# Sequence changes in a minibinder against an antibiotic biosynthesis monooxygenase

The target was an antibiotic biosynthesis monooxygenase from Bacteroidota, possibly a single domain of the full protein.

Target sequence: MDNQNKFTIIYSFKIFDNKDIEFIQCWKELTELIYKFEGSYGSKLHKVNDNLFIAYAQWPNKDVFNQSGNNLPKTANSLRQKMRECCVEIKKEFEMNSIVIDLLSDKQYNDI

Starting minibinder sequence: NRRIEQRAERIKLVTEILGYDNETMAQAADRLMTKEENGEITAEELIRKLRAILEKLKEKAAQQ

Predicted starting complex, target first:
């Protein structure tokens, strides 16, 4: 029933020196609004170093992703601007289709 | 230098656009920046379109 491929995206964020904490906060708040209002399936943020972050985002399909930004509240404009000011560059690195294989665990095999 | 100059110009334009407190034009600017981040338009195309938004806002303000 829920084995449909999701539309997924990898974003990279190159961050100015000493802007990583502000970036994380703005990204978190904006991502929560996108989840609440734009129909995303959320996102995970990963730190490569203080100047580079990678986000993995999920959407039901490309059409929902392409229509994103139409339903955000007014506060999202200021928040996205603040996030962008932390970044040297924001780039969509990959568009992907989930193949519904998830072998992650919170526990090592012998601790189950 | 060109990437640094383009980034500075983008930030200046967006800051000015947001200063007009026009939700429709702010949303239009936000969508354009997302398109550039997604590779749909170039940085040069983004700057040109942001300038067009700012000019419309200036014209509207001058007519009031």
């Amino acid at each position: 029933m829920d084995n449909q491929n999701k539309f997924t995206i990898i974003y990279s964020f190159k961050i100015f020196d000493n802007k990583d904490i502000e970036f994380i906060q703005c990204w978190k708040e904006l991502t929560e609004l996108i989840y609440k209002f734009e129909g995303s399936y959320g996102s995970k943020l990963h730190k490569v170093n203080d100047n580079l972050f990678i986000a993995y985002a999920q959407w039901p399909n490309k059409d929902v992703f392409n229509q994103s930004g139409n339903n955000l509240p007014k506060t999202a404009n200021s928040l996205r601007q603040k996030m962008r000011e932390c970044c040297v560059e924001i780039k969509k690195e990959f568009e992907m289709n989930s193949i519904v294989i998830d072998l992650l665990s919170d526990k090592q095999y012998n601790d189950i | 230098n060109r990437r640094i100059e383009q980034r500075a110009e983008r930030i200046k334009l967006v800051t000015e656009i947001l200063g007009y407190d026009n939700e429709t034009m702010a949303q239009a600017a936000d969508r354009l920046m997302t398109k550039e981040e997604n590779g749909e338009i170039t940085a040069e195309e983004l700057i040109r379109k942001l300038r067009a938004i700012l000019e419309k806002l200036k014209e509207k303000a001058a007519q009031q």

All structures were computer models, and every judgement of binding was derived from how those modelled interfaces scored, not from a measurement.

## Step 1: R7Q, T15R, Q27D and D30N

The first reference was the starting design. R7 and T15 lay on binder helix 1, Q27 and D30 on helix 2. No dependable placement on the target was predicted for this design, so none of the four could be assigned a contact. Together, the mutations were predicted to be highly advantageous, and the new design became the reference. In its model, Q7 packed against target F16 and V88 and hydrogen-bonded to the backbone of R84 and C87. R15 formed a salt bridge with target E85, N30 hydrogen-bonded to R84, and D27 had no lasting contact. A likely contribution was the pairing of opposite charges at R15 and E85, though the four effects were not separated.

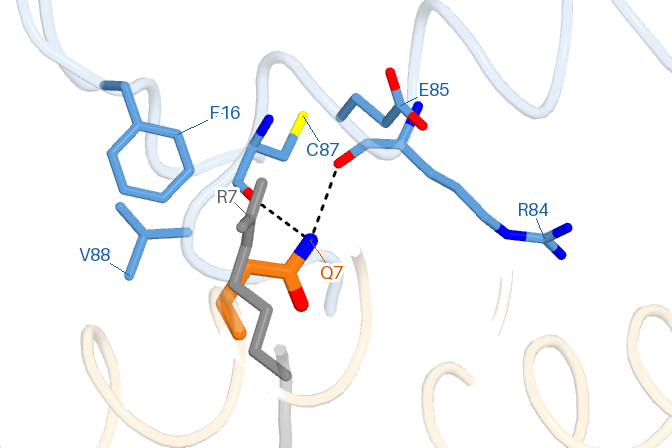
R7Q, with the old side chain in gray, the new one in orange and target residues F16, R84, E85, C87 and V88 in blue. These views use one predicted model apiece and draw its polar contacts as dashes; only those that persist from model to model count as bonds in the text.

## Step 2: Q7M and N30Q

Both mutations replaced residues that had just gained contacts: Q7, beside target F16 and V88 and bonded to the backbone of R84 and C87, and N30, bonded to R84. The pair was predicted to be severely damaging, and the reference was kept. The model no longer placed the binder reliably, so neither new residue had a contact to describe. Methionine's side chain is a poor substitute for glutamine's in hydrogen bonding, which may have contributed; the share due to N30Q is unknown.

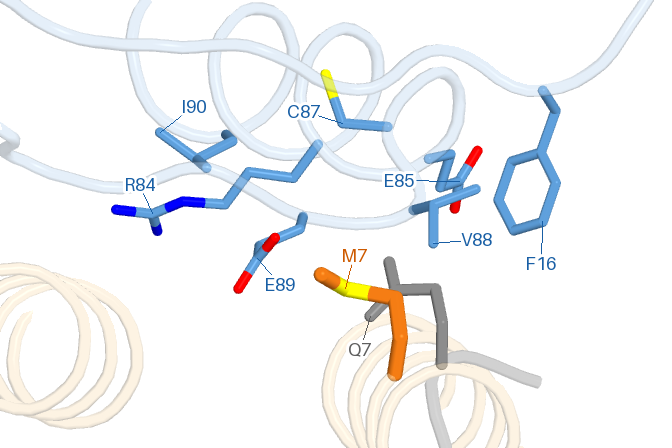
Q7M, shown with target residues F16, R84, E85, C87, V88, E89 and I90.

## Step 3: R15K and E37D

Each mutation preserved charge. R15 on helix 1 held the salt bridge with target E85. E37 on helix 2 formed a salt bridge with R84, packed on I90 and shared a backbone-to-backbone hydrogen bond with K92 on the target's edge of strand residues. Even so, the combination was predicted to be severely damaging and was dropped. A trustworthy placement was lost. Aspartate is shorter than glutamate, so D37 may have reached R84 less well, but the two mutations were not tested apart.

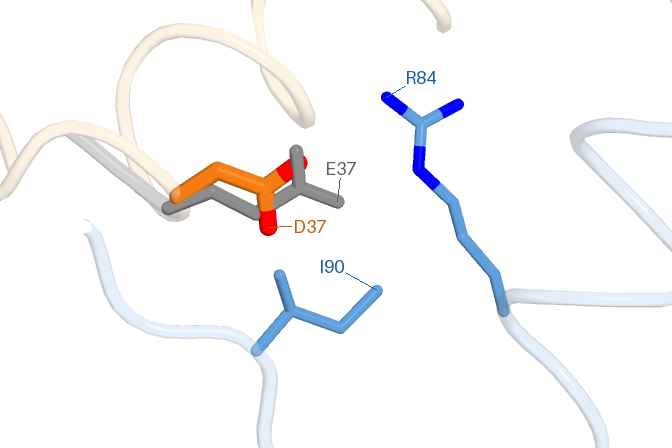
E37D, the variant laid onto the earlier design's pose, with target residues R84 and I90.

## Step 4: R15D and N30L

This step returned to R15, the partner of target E85, and N30, the partner of R84. Here the charge at position 15 was reversed and the polar group at position 30 removed. The prediction was again severely damaging, and the reference stood. No dependable interface remained in the model. A negative D15 would probably have repelled the negative E85, although L30 may also have played a part.

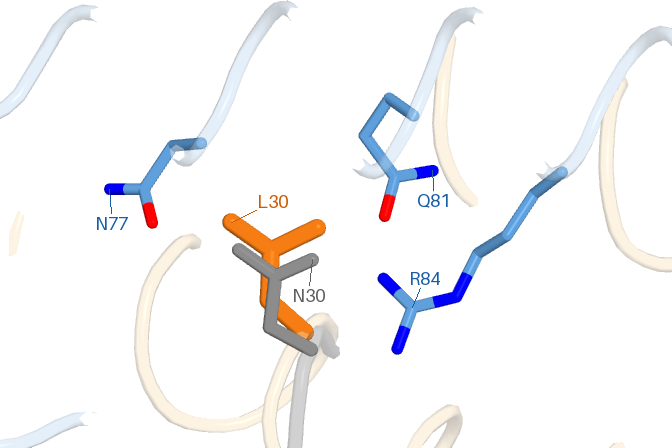
N30L, shown with target residues N77, Q81 and R84.

## Step 5: E5R and N38D

E5 on helix 1 had no lasting target contact, while N38 on helix 2 packed on target K92. The pair was predicted to be clearly advantageous, and both mutations were carried forward. D38 still packed on K92 and added a salt bridge to it; R5 remained without a steady contact. Elsewhere, the binder's R10 gained hydrogen bonds to the backbone of R84 and C87, and I11 came to pack on F16. In exchange, Q7 gave up F16 and its bond to the R84 backbone, and R3 no longer packed on E89. The opposite charges of D38 and K92 offer a plausible reason for the gain, with any effect of R5 unresolved.

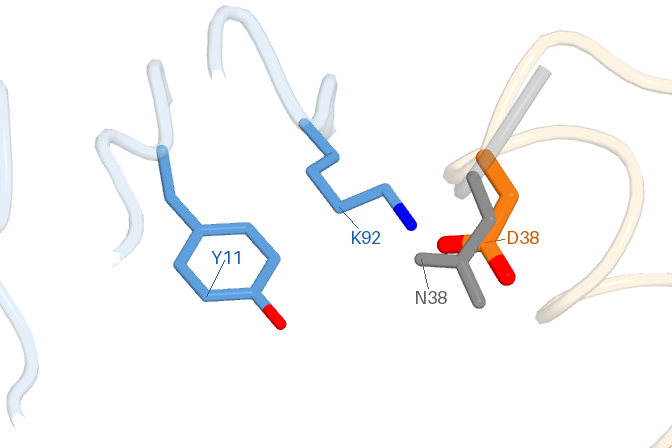
N38D, shown with target residues Y11 and K92.

## Step 6: R15Y and N30W

Two aromatic residues were introduced, at the position bridging to target E85 and at the one hydrogen-bonded to R84. This was predicted to be severely damaging, so the reference did not change. The binder lost its reliable placement. Tyrosine carries no positive charge to pair with E85, a probable factor, but the bulky W30 arrived at the same time.

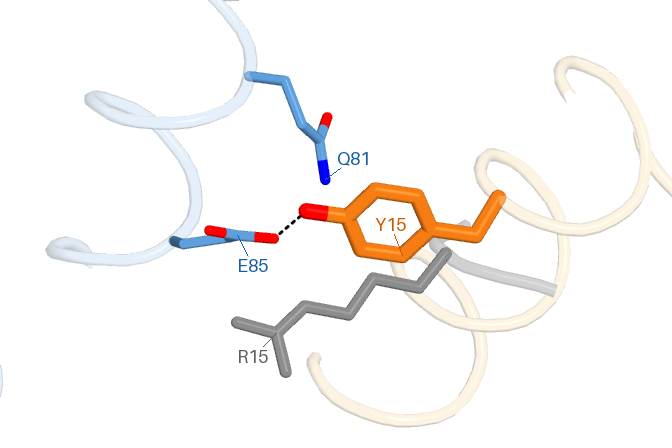
R15Y, shown with target residues Q81 and E85.

## Step 7: I11R and E37F

I11 on helix 1 packed on target F16 and E85. E37 on helix 2 bridged to R84, packed on I90 and paired through its backbone with K92. Swapping a greasy residue for a charged one, and a charged one for a greasy one, was predicted to be severely damaging; neither mutation was kept. No confident contacts survived. Losing the negative charge opposite R84 may have hurt, as may placing a charge beside the F16 ring.

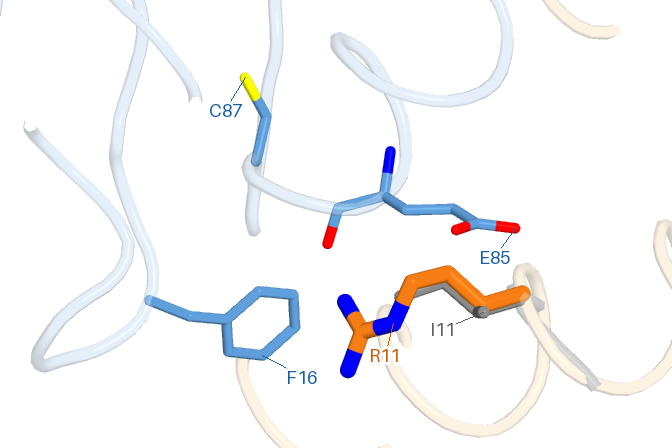
I11R, the variant laid onto the earlier design's pose, with target residues F16, E85 and C87.

## Step 8: I11V and M33K

The mutation at I11, which packed on target F16 and E85, was now a mild one, from isoleucine to the slightly smaller valine. M33 on helix 2, which packed on R84, became lysine. Once more the prediction was severely damaging, and the reference remained. The interface could not be modelled with confidence. K33 would have brought a positive charge towards the positive R84, a likely source of trouble, though I11V cannot be cleared.

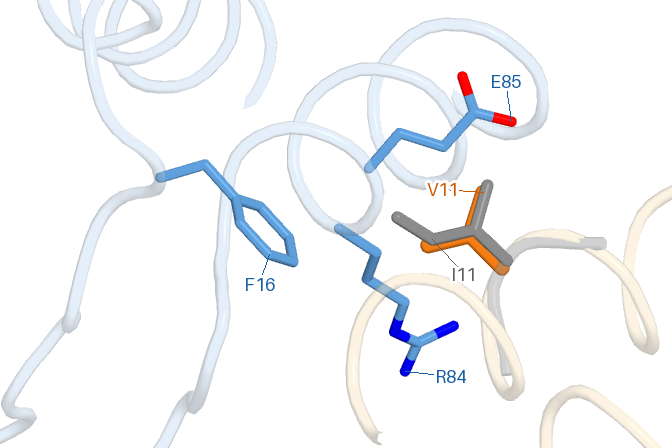
I11V, the variant laid onto the earlier design's pose, with target residues F16, R84 and E85.

## Step 9: Q7R and L57A

Q7 now packed on target V88 only, and L57 on helix 3 had no lasting contact. The pair was predicted to be severely damaging and was discarded. Yet R7 packed on F16 and hydrogen-bonded to the backbone of R84, E85 and C87. The whole pose had shifted: R10 lost its bonds to the backbone of R84 and C87, and I11 left F16 for R84, while its backbone bonded to Q81. New contacts at position 7 thus came with losses at its neighbours, and the contacts alone do not explain the size of the drop.

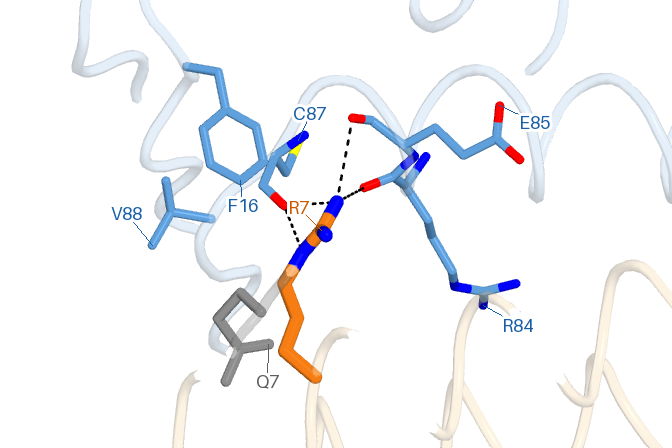
Q7R, shown with target residues F16, R84, E85, C87 and V88.

## Step 10: Q7R and I11L

Q7R was tried again, this time with a leucine replacing I11, which packed on target F16 and E85. Q7 itself packed on V88. The combination was predicted to be severely damaging, leaving the reference in place. R7 kept V88 and bonded to the C87 backbone, but L11 packed on R84 and bonded through its own backbone to Q81. The pose shifted, costing R10 its backbone bonds and D38 its salt bridge with K92. Leucine matches isoleucine in size but not in shape, which may have mattered; Q7R was an equally possible cause.

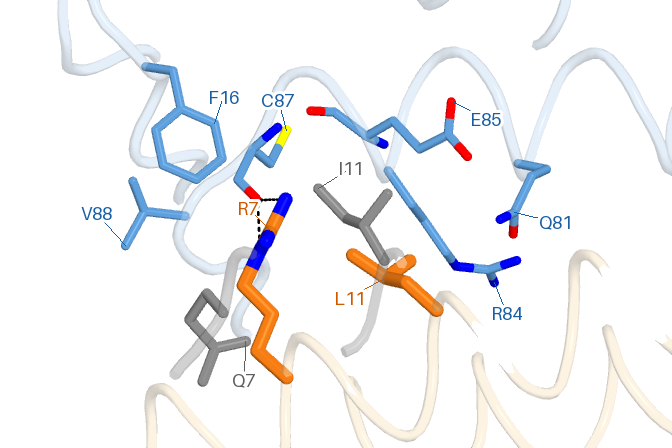
Q7R and I11L, shown with target residues F16, Q81, R84, E85, C87 and V88.

## Step 11: R3Y, E16Q and E23D

R3, near the start of helix 1, formed a salt bridge with target E89. E16 on helix 1 and E23 on helix 2 had no lasting contacts. The three mutations were predicted to be clearly advantageous, and all became part of the reference. Y3 packed on V88 and hydrogen-bonded to E89, while Q16 and D23 still made no steady contact. Tyrosine's ring can cover a nonpolar valine while its hydroxyl serves a polar neighbour, so Y3 probably contributed, though it was not tested alone.

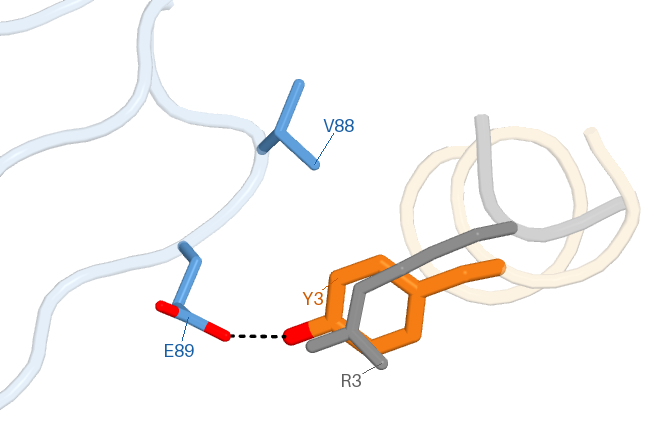
R3Y, shown with target residues V88 and E89.

## Step 12: Y3H and R15Y

The new Y3, on target V88 and E89, was replaced by histidine, and R15, bridging to E85, by tyrosine. This was predicted to be severely damaging, and the reference was retained. H3 made only faint contact with V88 and E89. Y15 did hydrogen-bond to E85 and pack on it, but the pose moved, and R10 and I11 lost their contacts with the R84 and C87 backbone and with F16. Contact with E85 without a positive charge was apparently not enough.

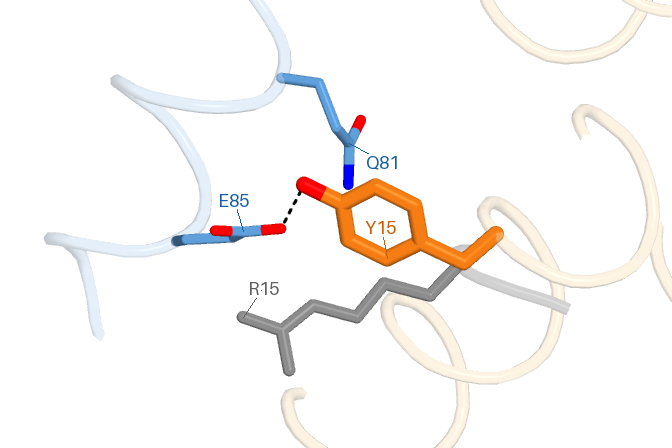
R15Y, shown with target residues Q81 and E85.

## Step 13: V14G and M33V

V14 on helix 1 had no lasting contact, and M33 on helix 2 packed on target R84. Trimming both was predicted to be severely damaging, so neither was adopted. V33 still packed on R84 and G14 only grazed Q81, but Y3 lost V88, I4 lost F16 and D38 lost its salt bridge with K92. Glycine tends to loosen helices, one possible reason for these distant losses.

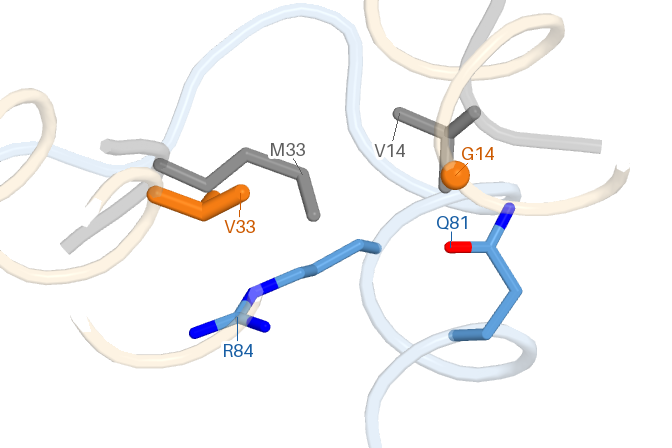
M33V and V14G, shown with target residues Q81 and R84.

## Step 14: R15V, L18Y, E36R and D38F

On helix 1, R15 bridged to target E85 and L18 packed on Q81. On helix 2, E36 scarcely met I90, while D38 packed on and bridged to K92. The four mutations were predicted to be severely damaging together, and the reference was unchanged. No reliable placement remained. V15 and F38 both removed charges that had faced opposite ones, a likely but unseparated cause.

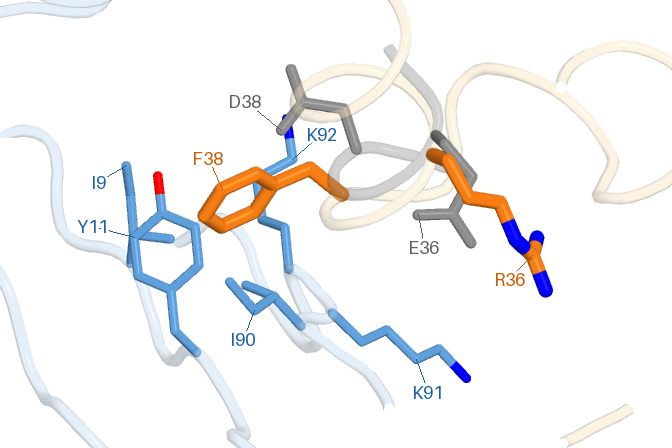
D38F and E36R, the variant laid onto the earlier design's pose, with target residues I9, Y11, I90, K91 and K92.

## Step 15: Y3N, N30S, T34E and E36F

Y3 packed on target V88 and bonded to E89; N30 and T34, both on helix 2, hydrogen-bonded to R84; E36 had only slight contact with I90. Changing all four was predicted to be severely damaging, and none was kept. The model gave no dependable interface. N3 lacks the aromatic ring that had covered V88, which may be part of the reason.

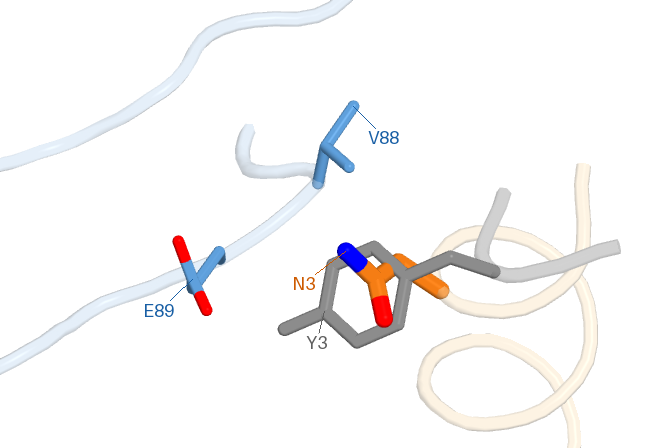
Y3N, shown with target residues V88 and E89.

## Step 16: R31K and M33V

R31 on helix 2 had no lasting contact, and M33 packed on target R84. The pair was predicted to be severely damaging, so the reference held. K31 remained without a contact and V33 still packed on R84, but I4 no longer packed on F16. Valine is smaller than methionine and may have filled the space less well, yet the modest contact changes do not account for so large a drop.

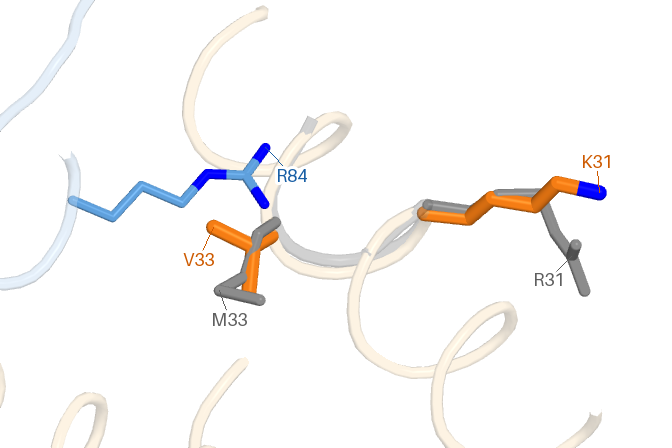
M33V and R31K, shown with target residue R84.

## The final design and what the target favours

The best design overall was the one reached in step 11, predicted to be far better than the start.

Final minibinder sequence: NRYIRQQAERIKLVRQILGYDNDTMADAANRLMTKEEDGEITAEELIRKLRAILEKLKEKAAQQ

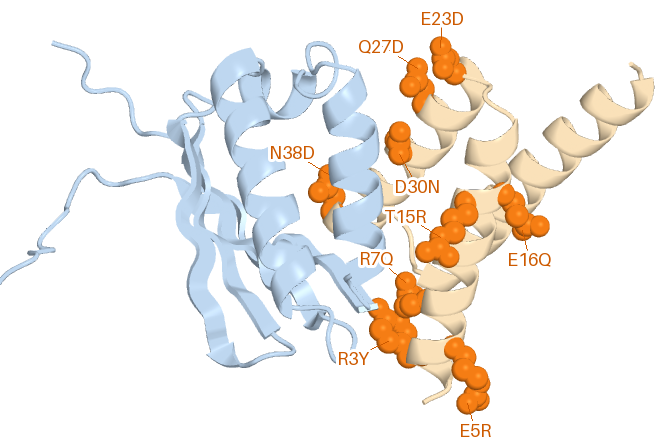
The whole final complex, with the target in pale blue, the binder in pale orange and the side chains that differ from the start as orange spheres.

The predictions favour a two-helix interface around target F16, Q81 to C87 and the strand from V88 to K92. On helix 1, they favour an aromatic residue with a polar group at position 3, where tyrosine met V88 and E89, and isoleucine at position 11, against F16 and E85. Arginine, lysine, valine and leucine at position 11 did not appear in any successful combination, except that lysine was never tried there; the tested replacements were arginine, valine and leucine. In short, isoleucine was the only residue at position 11 found in a successful design. R10 supported this region through hydrogen bonds to the backbone of R84 and C87.

Position 15 favours arginine facing E85: lysine, aspartate, tyrosine and valine all appeared in damaging combinations, so neither charge alone nor contact alone seemed sufficient. At position 7, glutamine was favoured over methionine and arginine, although its contacts changed between references.

On helix 2, asparagine at position 30 suited R84 better than glutamine, leucine, tryptophan or serine in the combinations tried, so a polar group alone may not be enough. Methionine at 33 is favoured over lysine and valine, glutamate at 37 over aspartate and phenylalanine, and aspartate at 38, opposite K92, over phenylalanine.

The predictions advise against removing or reversing charges that face E85, R84 or K92, and against disturbing the packing on F16. Because every step combined mutations, these remain preferences for positions, not proven effects of single residues.